Designing a minibinder for ribosomal protein L10

The target is bacterial 50S ribosomal protein L10, used here as this sequence: MALNLQDKQAIVAEVSEVAKGALSAVVADSRGVTVDKMTELRKAGREAGVYMRVVRNTLLRRVVEGTQFECLKDTFVGPTLIAYSMEHPGAAARLFKRVRESECKI

The starting binder has 82 residues: QSYKFLFGEFNGKEGIYMAIPNPSDKQLEQLEELAKEFREDFRKELEEAKRRGGPDAEEDIRSLRENIEYTDEFIRRIKARQ

Predicted structure:
């Protein structure tokens, strides 16, 4: 058992609360992203007004339920990085494009 | 609404999906400008891949054309909401 009920509820509560203030949400596959890289992404995101978190897709369905982002539920396949743009609506997309260019060939 | 907005694959997956609930006219303008910037970048990468040639370049060309098509669709959808 990877997470208990309290841990799952805390994740859903945290990510759902951030969603309430978000201008947009971006969803991307998180497979292969290291812990060090994720920490780096979160730091860069905070500076750009972007909140990012890797969440299992079953929890993400609960996170978006009842929010303005419920339309994303059909995109959740596998381990998912969700990113909320809190200030500029395109900030998360720009950050992901920058990361793609800096990591490696795709 | 969610939008598929291709940058190529991120960790082996196609596309990035974006949802933009109830955007203001300013936010729609900001997103259109961003998408045009991405489209120009993809166009430059596409021309470079064409000059490189070879079998690896063919895959890049296909992927970059898809990214441009998705970016064009994104721009169309943004404009339609204005």
């Amino acid at each position: 058992m990877a997470l208990n009920l309290q841990d799952k509820q805390a994740i859903v509560a945290e990510v759902s609360e951030v969603a309430k203030g978000a201008l947009s949400a971006v969803v991307a596959d998180s497979r292969g992203v290291t812990v060090d890289k994720m920490t780096e992404l979160r730091k860069a995101g905070r500076e750009a007004g972007v909140y990012m978190r890797v969440v299992r897709n079953t929890l993400l369905r609960r996170v978006v339920e009842g929010t303005q982002f419920e339309c994303l539920k059909d995109t959740f396949v596998g381990p998912t990085l969700i990113a909320y743009s809190m200030e500029h609506p395109g900030a998360a997309a720009r950050l992901f494009k920058r990361v793609r260019e800096s990591e490696c060939k795709i | 609404q969610s939008y598929k907005f291709l940058f190529g694959e991120f960790n082996g997956k196609e596309g990035i999906y974006m949802a933009i609930p109830n955007p203001s006219d300013k936010q729609l303008e900001q997103l259109e400008e961003l998408a045009k910037e991405f489209r120009e970048d993809f166009r430059k990468e596409l021309e470079e891949a064409k000059r490189r040639g070879g079998p690896d370049a063919e895959e890049d060309i296909r992927s970059l054309r898809e990214n441009i098509e998705y970016t064009d669709e994104f721009i169309r959808r943004i404009k339609a909401r204005q």

At the site, the binder's second strand pairs with a target strand at A25 and V27, beside target F69, L72 and T75. The binder's first helix runs past target P89, G90, R94 and K97, and a binder loop reaches toward target V33 and V99. All structures and binding effects here are computed, not measured in a laboratory. Each design edits the template, the best design so far.

Problem: Binder G15 sits in a loop and makes no steady contact with the target. What does G15P do?

Solution: Predicted binding is stronger, and G15P enters the template. The proline only grazes target V27, while binder N11 gains a hydrogen bond to the target's G32 backbone and binder F7 trades target A93 for R100. Proline restricts the backbone, so it may steady the loop in a useful shape.

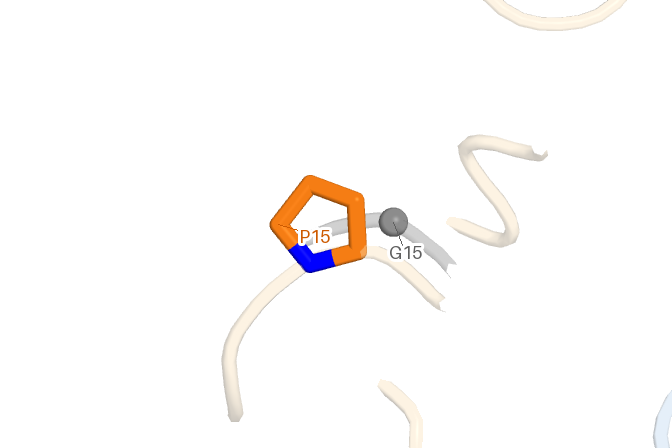
G15P, with no target residue near enough to draw; close-ups show the old side chain gray, the new one orange and target residues blue. Dashes in these pictures mark polar contacts in a single prediction; a bond that most other predictions lack is treated as absent in the text.

Problem: In the binder's second strand, M18 touches target V26, and A19 pairs with the backbone of target A25 while touching F69 and L72. In the first helix, binder Q27 meets target P89. How does M18V/A19P/Q27D fare?

Solution: Predicted binding is far weaker, and the binder cannot be placed reliably. Proline lacks the amide hydrogen used in strand pairing, which makes A19P a suspect, but this design cannot separate the three edits.

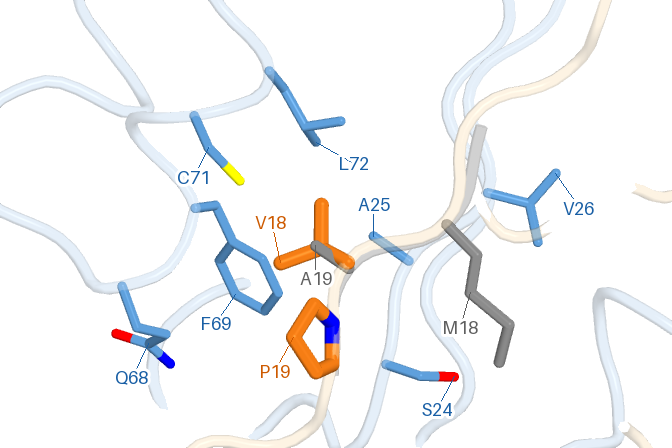
M18V and A19P with target A25, V26, F69 and L72.

Problem: Binder I20, in the loop after that strand, only brushes target L23 and S24. What follows from I20H?

Solution: The edit is computed to be highly unfavorable, leaving the bound arrangement uncertain. Isoleucine's faint contacts do not explain so large an effect; it may support the binder's own fold.

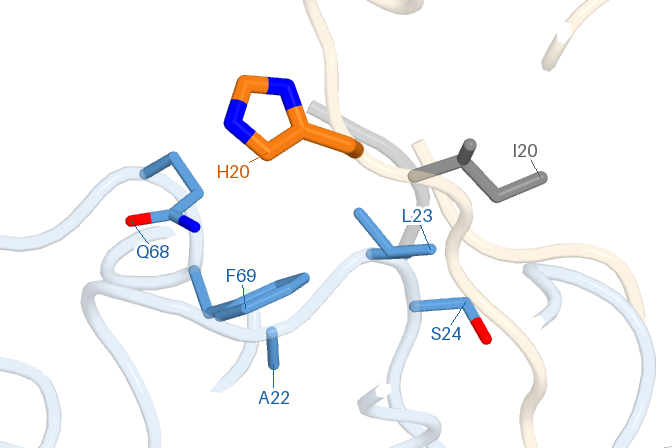
I20H near target L23, S24 and Q68.

Problem: What if the same isoleucine, at the edge of target L23 and S24, takes a long, charged side chain through I20K?

Solution: Predicted binding is weaker. The lysine forms a backbone hydrogen bond with target L23 and touches L23 and Q68, while binder I16 shifts from target F96 toward V27 and T75. Flexible lysine may fit more easily than a histidine ring, yet neither seems to replace isoleucine's compact hydrophobic bulk.

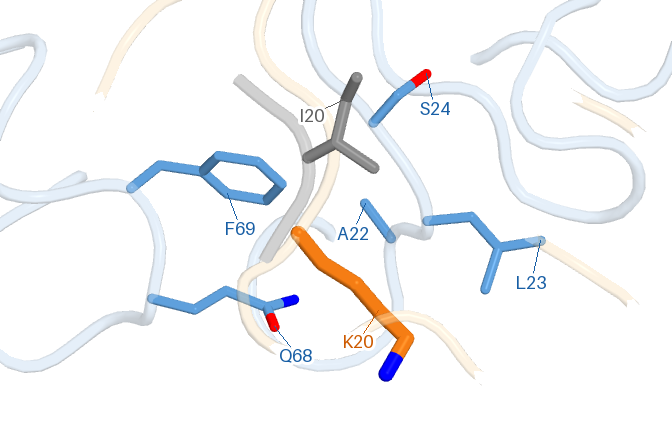
I20K near target L23, S24 and Q68.

Problem: Binder Q30, in the first helix, rests against target H88 and P89. What happens when Q30N shortens it by one carbon?

Solution: The edit is predicted to destabilize the complex greatly, and no dependable binding geometry emerges. Asparagine keeps the amide, but its shorter reach and poorer fit to helices may both matter.

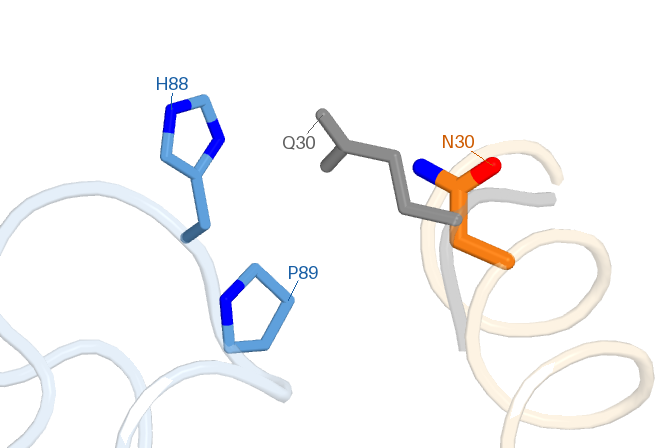
Q30N beside target H88 and P89.

Problem: One helical turn earlier, binder Q27 also leans on target P89. How does Q27R affect the complex?

Solution: It is computed to be unfavorable. Arginine keeps target P89 and adds L23. Elsewhere, binder S2 and K4 engage target Q68 and C71, but binder F7 loses target K97 and R100, and binder N11 loses target V33. The binder may shift toward one side of the site at the other's expense.

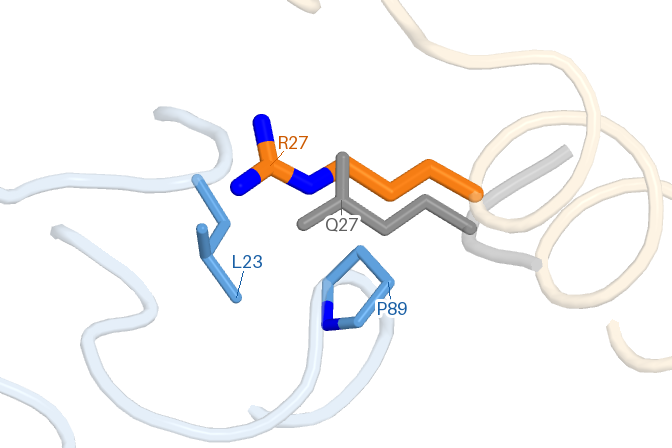
Q27R with target L23 and P89.

Problem: Binder M18 lies against target V26 in the paired strands. What does M18V do alone?

Solution: Predicted binding is weaker, with the binder's placement unresolved. Valine generally suits strands, so the cost may come from losing methionine's reach and flexibility. The drop is smaller than for M18V/A19P/Q27D, suggesting that one or both of the other edits add harm there.

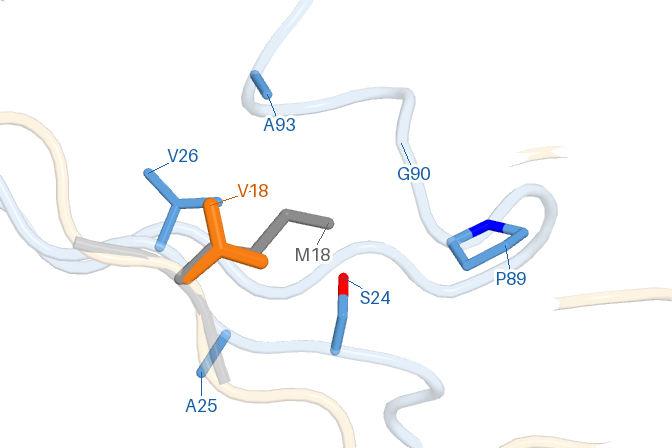
M18V among target S24, V26, P89 and A93.

Problem: Q30F puts an aromatic ring where binder Q30 meets target H88 and P89. What is the effect?

Solution: Predicted binding is much weaker, and the modelled complex is too uncertain to reveal new contacts. With both a shorter amide and a bulky ring disfavored, this position may need a long, flexible side chain.

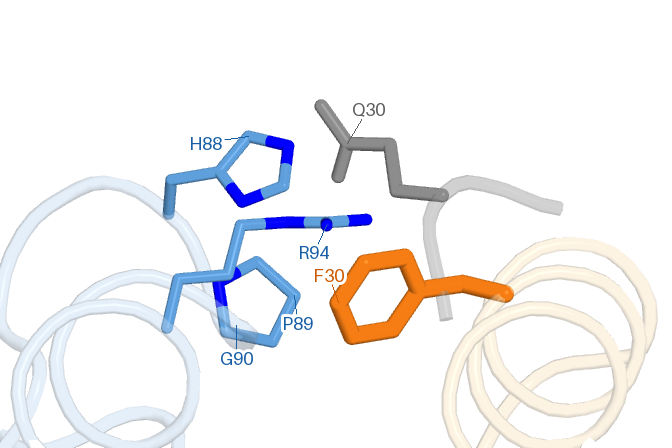
Q30F with target H88, P89, G90 and R94.

Problem: Binder L31, also in the first helix, contacts target P89. What comes of L31N?

Solution: The edit is computed to be strongly unfavorable, with no trustworthy bound structure. A small polar amide is probably a poor substitute for leucine against the nonpolar proline ring.

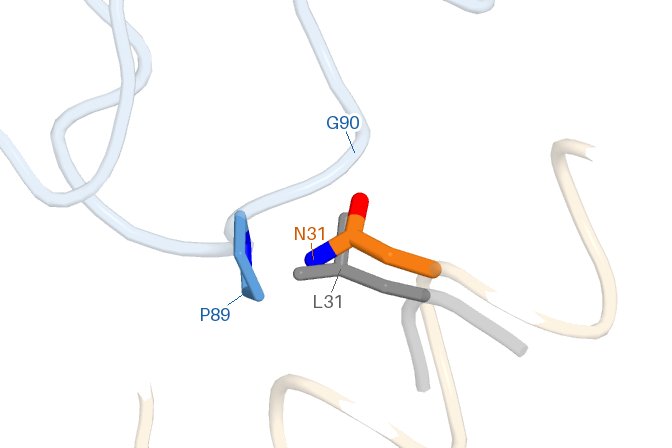
L31N beside target P89 and G90.

Problem: Binder P21, in the loop before the first helix, sits against target Q68 and F69. How does P21W compare?

Solution: It is predicted to destabilize the complex. Tryptophan keeps target Q68 but loses F69. Binder K4 gains target C71 and L72, while binder F7 and N11 lose contacts across the site. The large ring may fit poorly, and the loop gives up proline's rigidity.

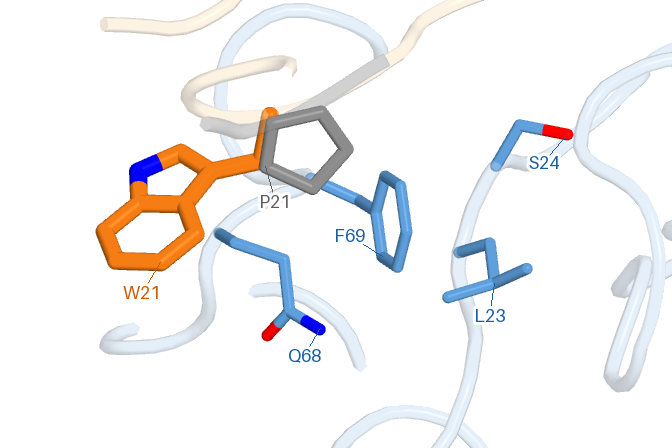
P21W near target L23, Q68 and F69.

Problem: Binder loop residue N11 hydrogen-bonds to the backbone of target R31 and G32 and touches G32 and V33. What does N11F do?

Solution: Predicted binding is far stronger, and N11F joins G15P in the template. Phenylalanine gives up those hydrogen bonds and settles against target V33 and V99. Binder S2 and K4 also gain contacts, though binder F7 loses target K97 and R100. Covering these hydrophobic valines is probably worth more than polar bonds that compete with water.

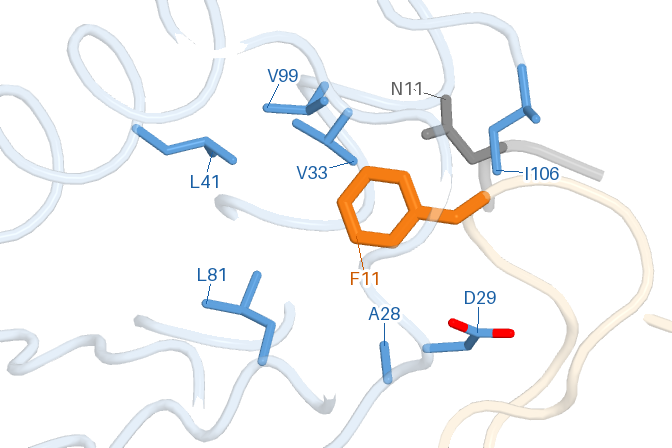
N11F among target A28, V33, L41 and V99.

Problem: Binder L31 still meets target P89 in the new template. What happens with its isomer, in L31I?

Solution: The edit is predicted to destabilize the complex severely. Isoleucine retains target P89, but farther along the helix binder F38 loses target R94 and binder F42 loses target K97. Branching next to the backbone may shift the helix. Together with L31N, this suggests that leucine's shape matters as well as its hydrophobicity.

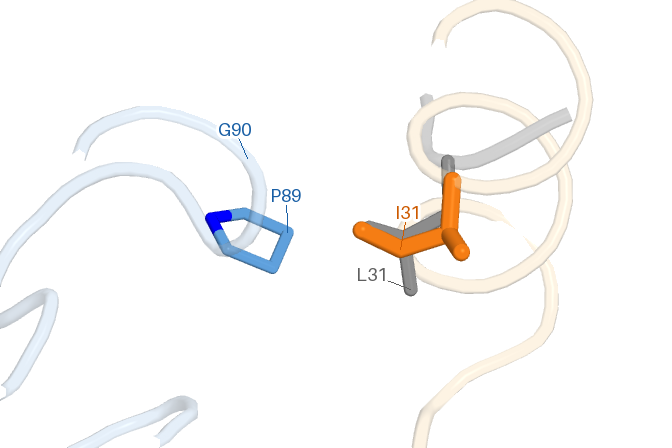
L31I beside target P89 and G90.

Problem: Binder F11 touches target V33 and V99, binder Y17 pairs with the target strand at V27 and touches T75, and binder Q30 meets target P89. How does F11Y/Y17H/Q30M fare?

Solution: The combination is computed to be unfavorable. The histidine preserves strand pairing, and the methionine touches target H88 and P89. The new tyrosine contacts target G32, V33 and E103 but misses V99. Its hydroxyl may draw the ring away from the hydrophobic patch, although no single edit can be blamed.

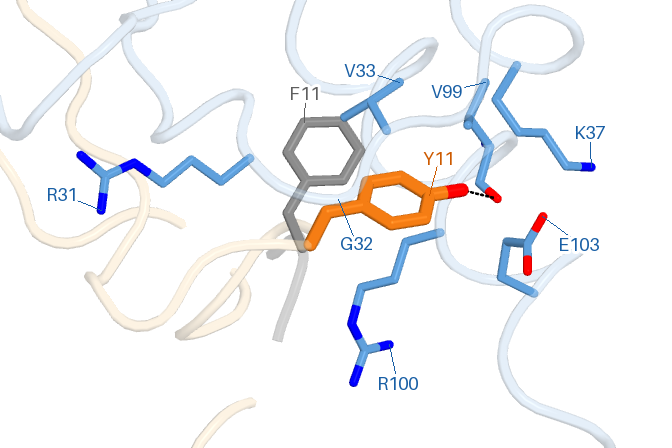
F11Y with target G32, V33, V99 and E103.

Problem: Binder P21 rests on target Q68 and F69. What does a flexible polar residue do here, in P21Q?

Solution: Predicted binding is far weaker. Glutamine keeps both target neighbors, so the contacts do not account for the drop. Since tryptophan is also disfavored, proline's constraint on the loop is plausibly what matters.

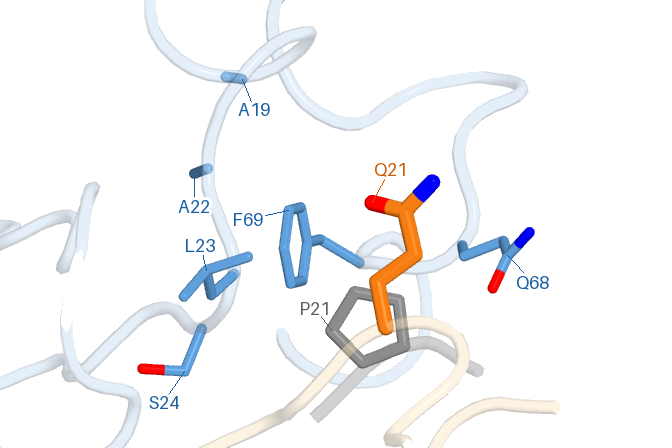
P21Q near target L23, S24, Q68 and F69.

Problem: Binder E45, in the first helix, forms a salt bridge with target R100 but lies near the like-charged target E101. What is the balance for E45P?

Solution: It is computed to be unfavorable. Proline makes no lasting target contact, and binder K4 loses target C71 and L72. Relief from repulsion probably fails to repay the lost salt bridge and proline's tendency to disrupt helices.

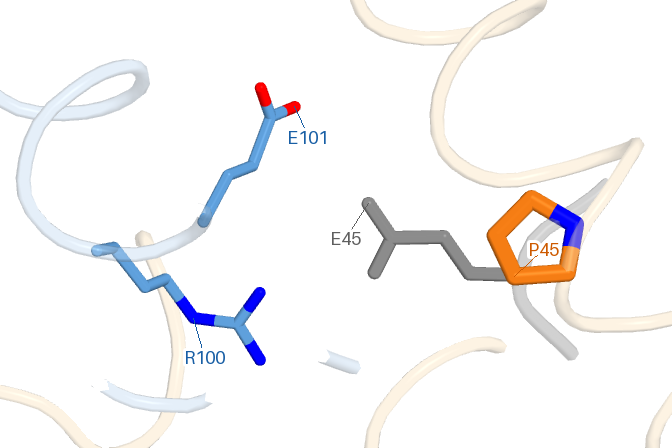
E45P with target R100 and E101.

Problem: Binder A19 pairs with the backbone of target A25 and nestles against target F69 and L72. What does the longer side chain of A19M do?

Solution: Predicted binding is much weaker. Methionine keeps those contacts and adds target C71, but binder K4 loses target C71 and L72, and binder S2 loses its hydrogen bond to target Q68. The extra bulk may crowd its neighbors off this surface.

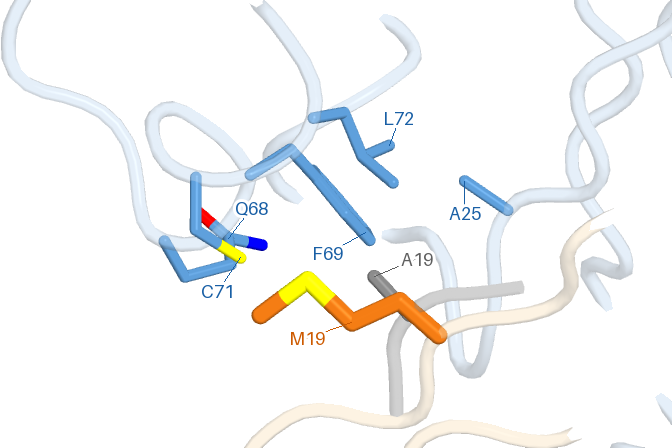
A19M among target A25, F69, C71 and L72.

Problem: Binder loop residue Y3 skims target C71. In the first strand, binder K4 touches target C71 and L72, and binder F7 touches target A93. What results from Y3H/K4R/F7M?

Solution: The combination is predicted to stabilize the complex, and all three edits are kept. The arginine retains lysine's contacts, hydrogen-bonds to the target's C71 backbone and reaches T75. The histidine remains marginal, and the methionine has no steady target contact. Binder F10, F11 and I16 gain target K97, F96 and A28, respectively, while binder S2 loses its hydrogen bond. Arginine's reach is a plausible contributor, but the edits are not tested separately.

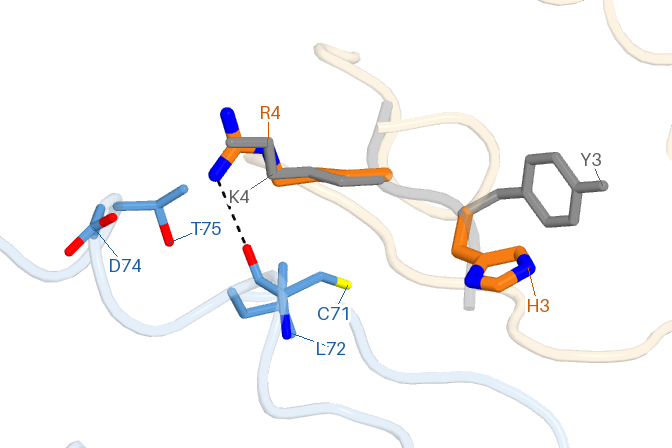
K4R and Y3H with target C71, L72, D74 and T75.

The best design overall is Y3H/K4R/F7M/N11F/G15P, with a confidently modelled interface and far stronger predicted binding than the start: QSHRFLMGEFFGKEPIYMAIPNPSDKQLEQLEELAKEFREDFRKELEEAKRRGGPDAEEDIRSLRENIEYTDEFIRRIKARQ

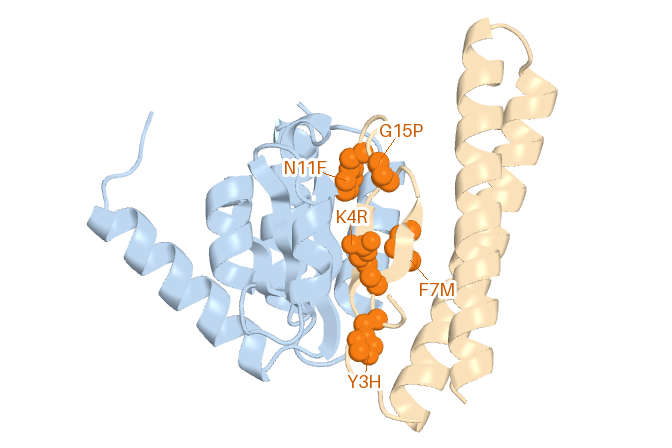
The final complex, with the target pale blue, the binder pale orange and side chains that differ from the start as orange spheres.

Against this target, the predictions favor a binder strand that pairs with target V27 and A25 through Y17 and A19, with a small side chain at 19 and methionine at 18. The largest predicted gain comes from phenylalanine at binder position 11, against the hydrophobic patch of target V33, F96 and V99. In the binder's loops, they favor proline at 15 and 21 and isoleucine at 20. Arginine at 4 appears to suit target C71, L72 and T75, though it is supported only alongside Y3H and F7M.

Along the binder's helix, the predictions favor keeping Q27, Q30 and L31 around target P89. Binder L34, F38 and F42 cover the adjoining target helix, while acidic E37, D41 and E45 pair with target R94, K97 and R100; of these six, only E45 is tested. The predictions argue against proline at binder position 45, bulk at 19, a shortened or aromatic side chain at 30, and even the conservative replacement of leucine by isoleucine at 31.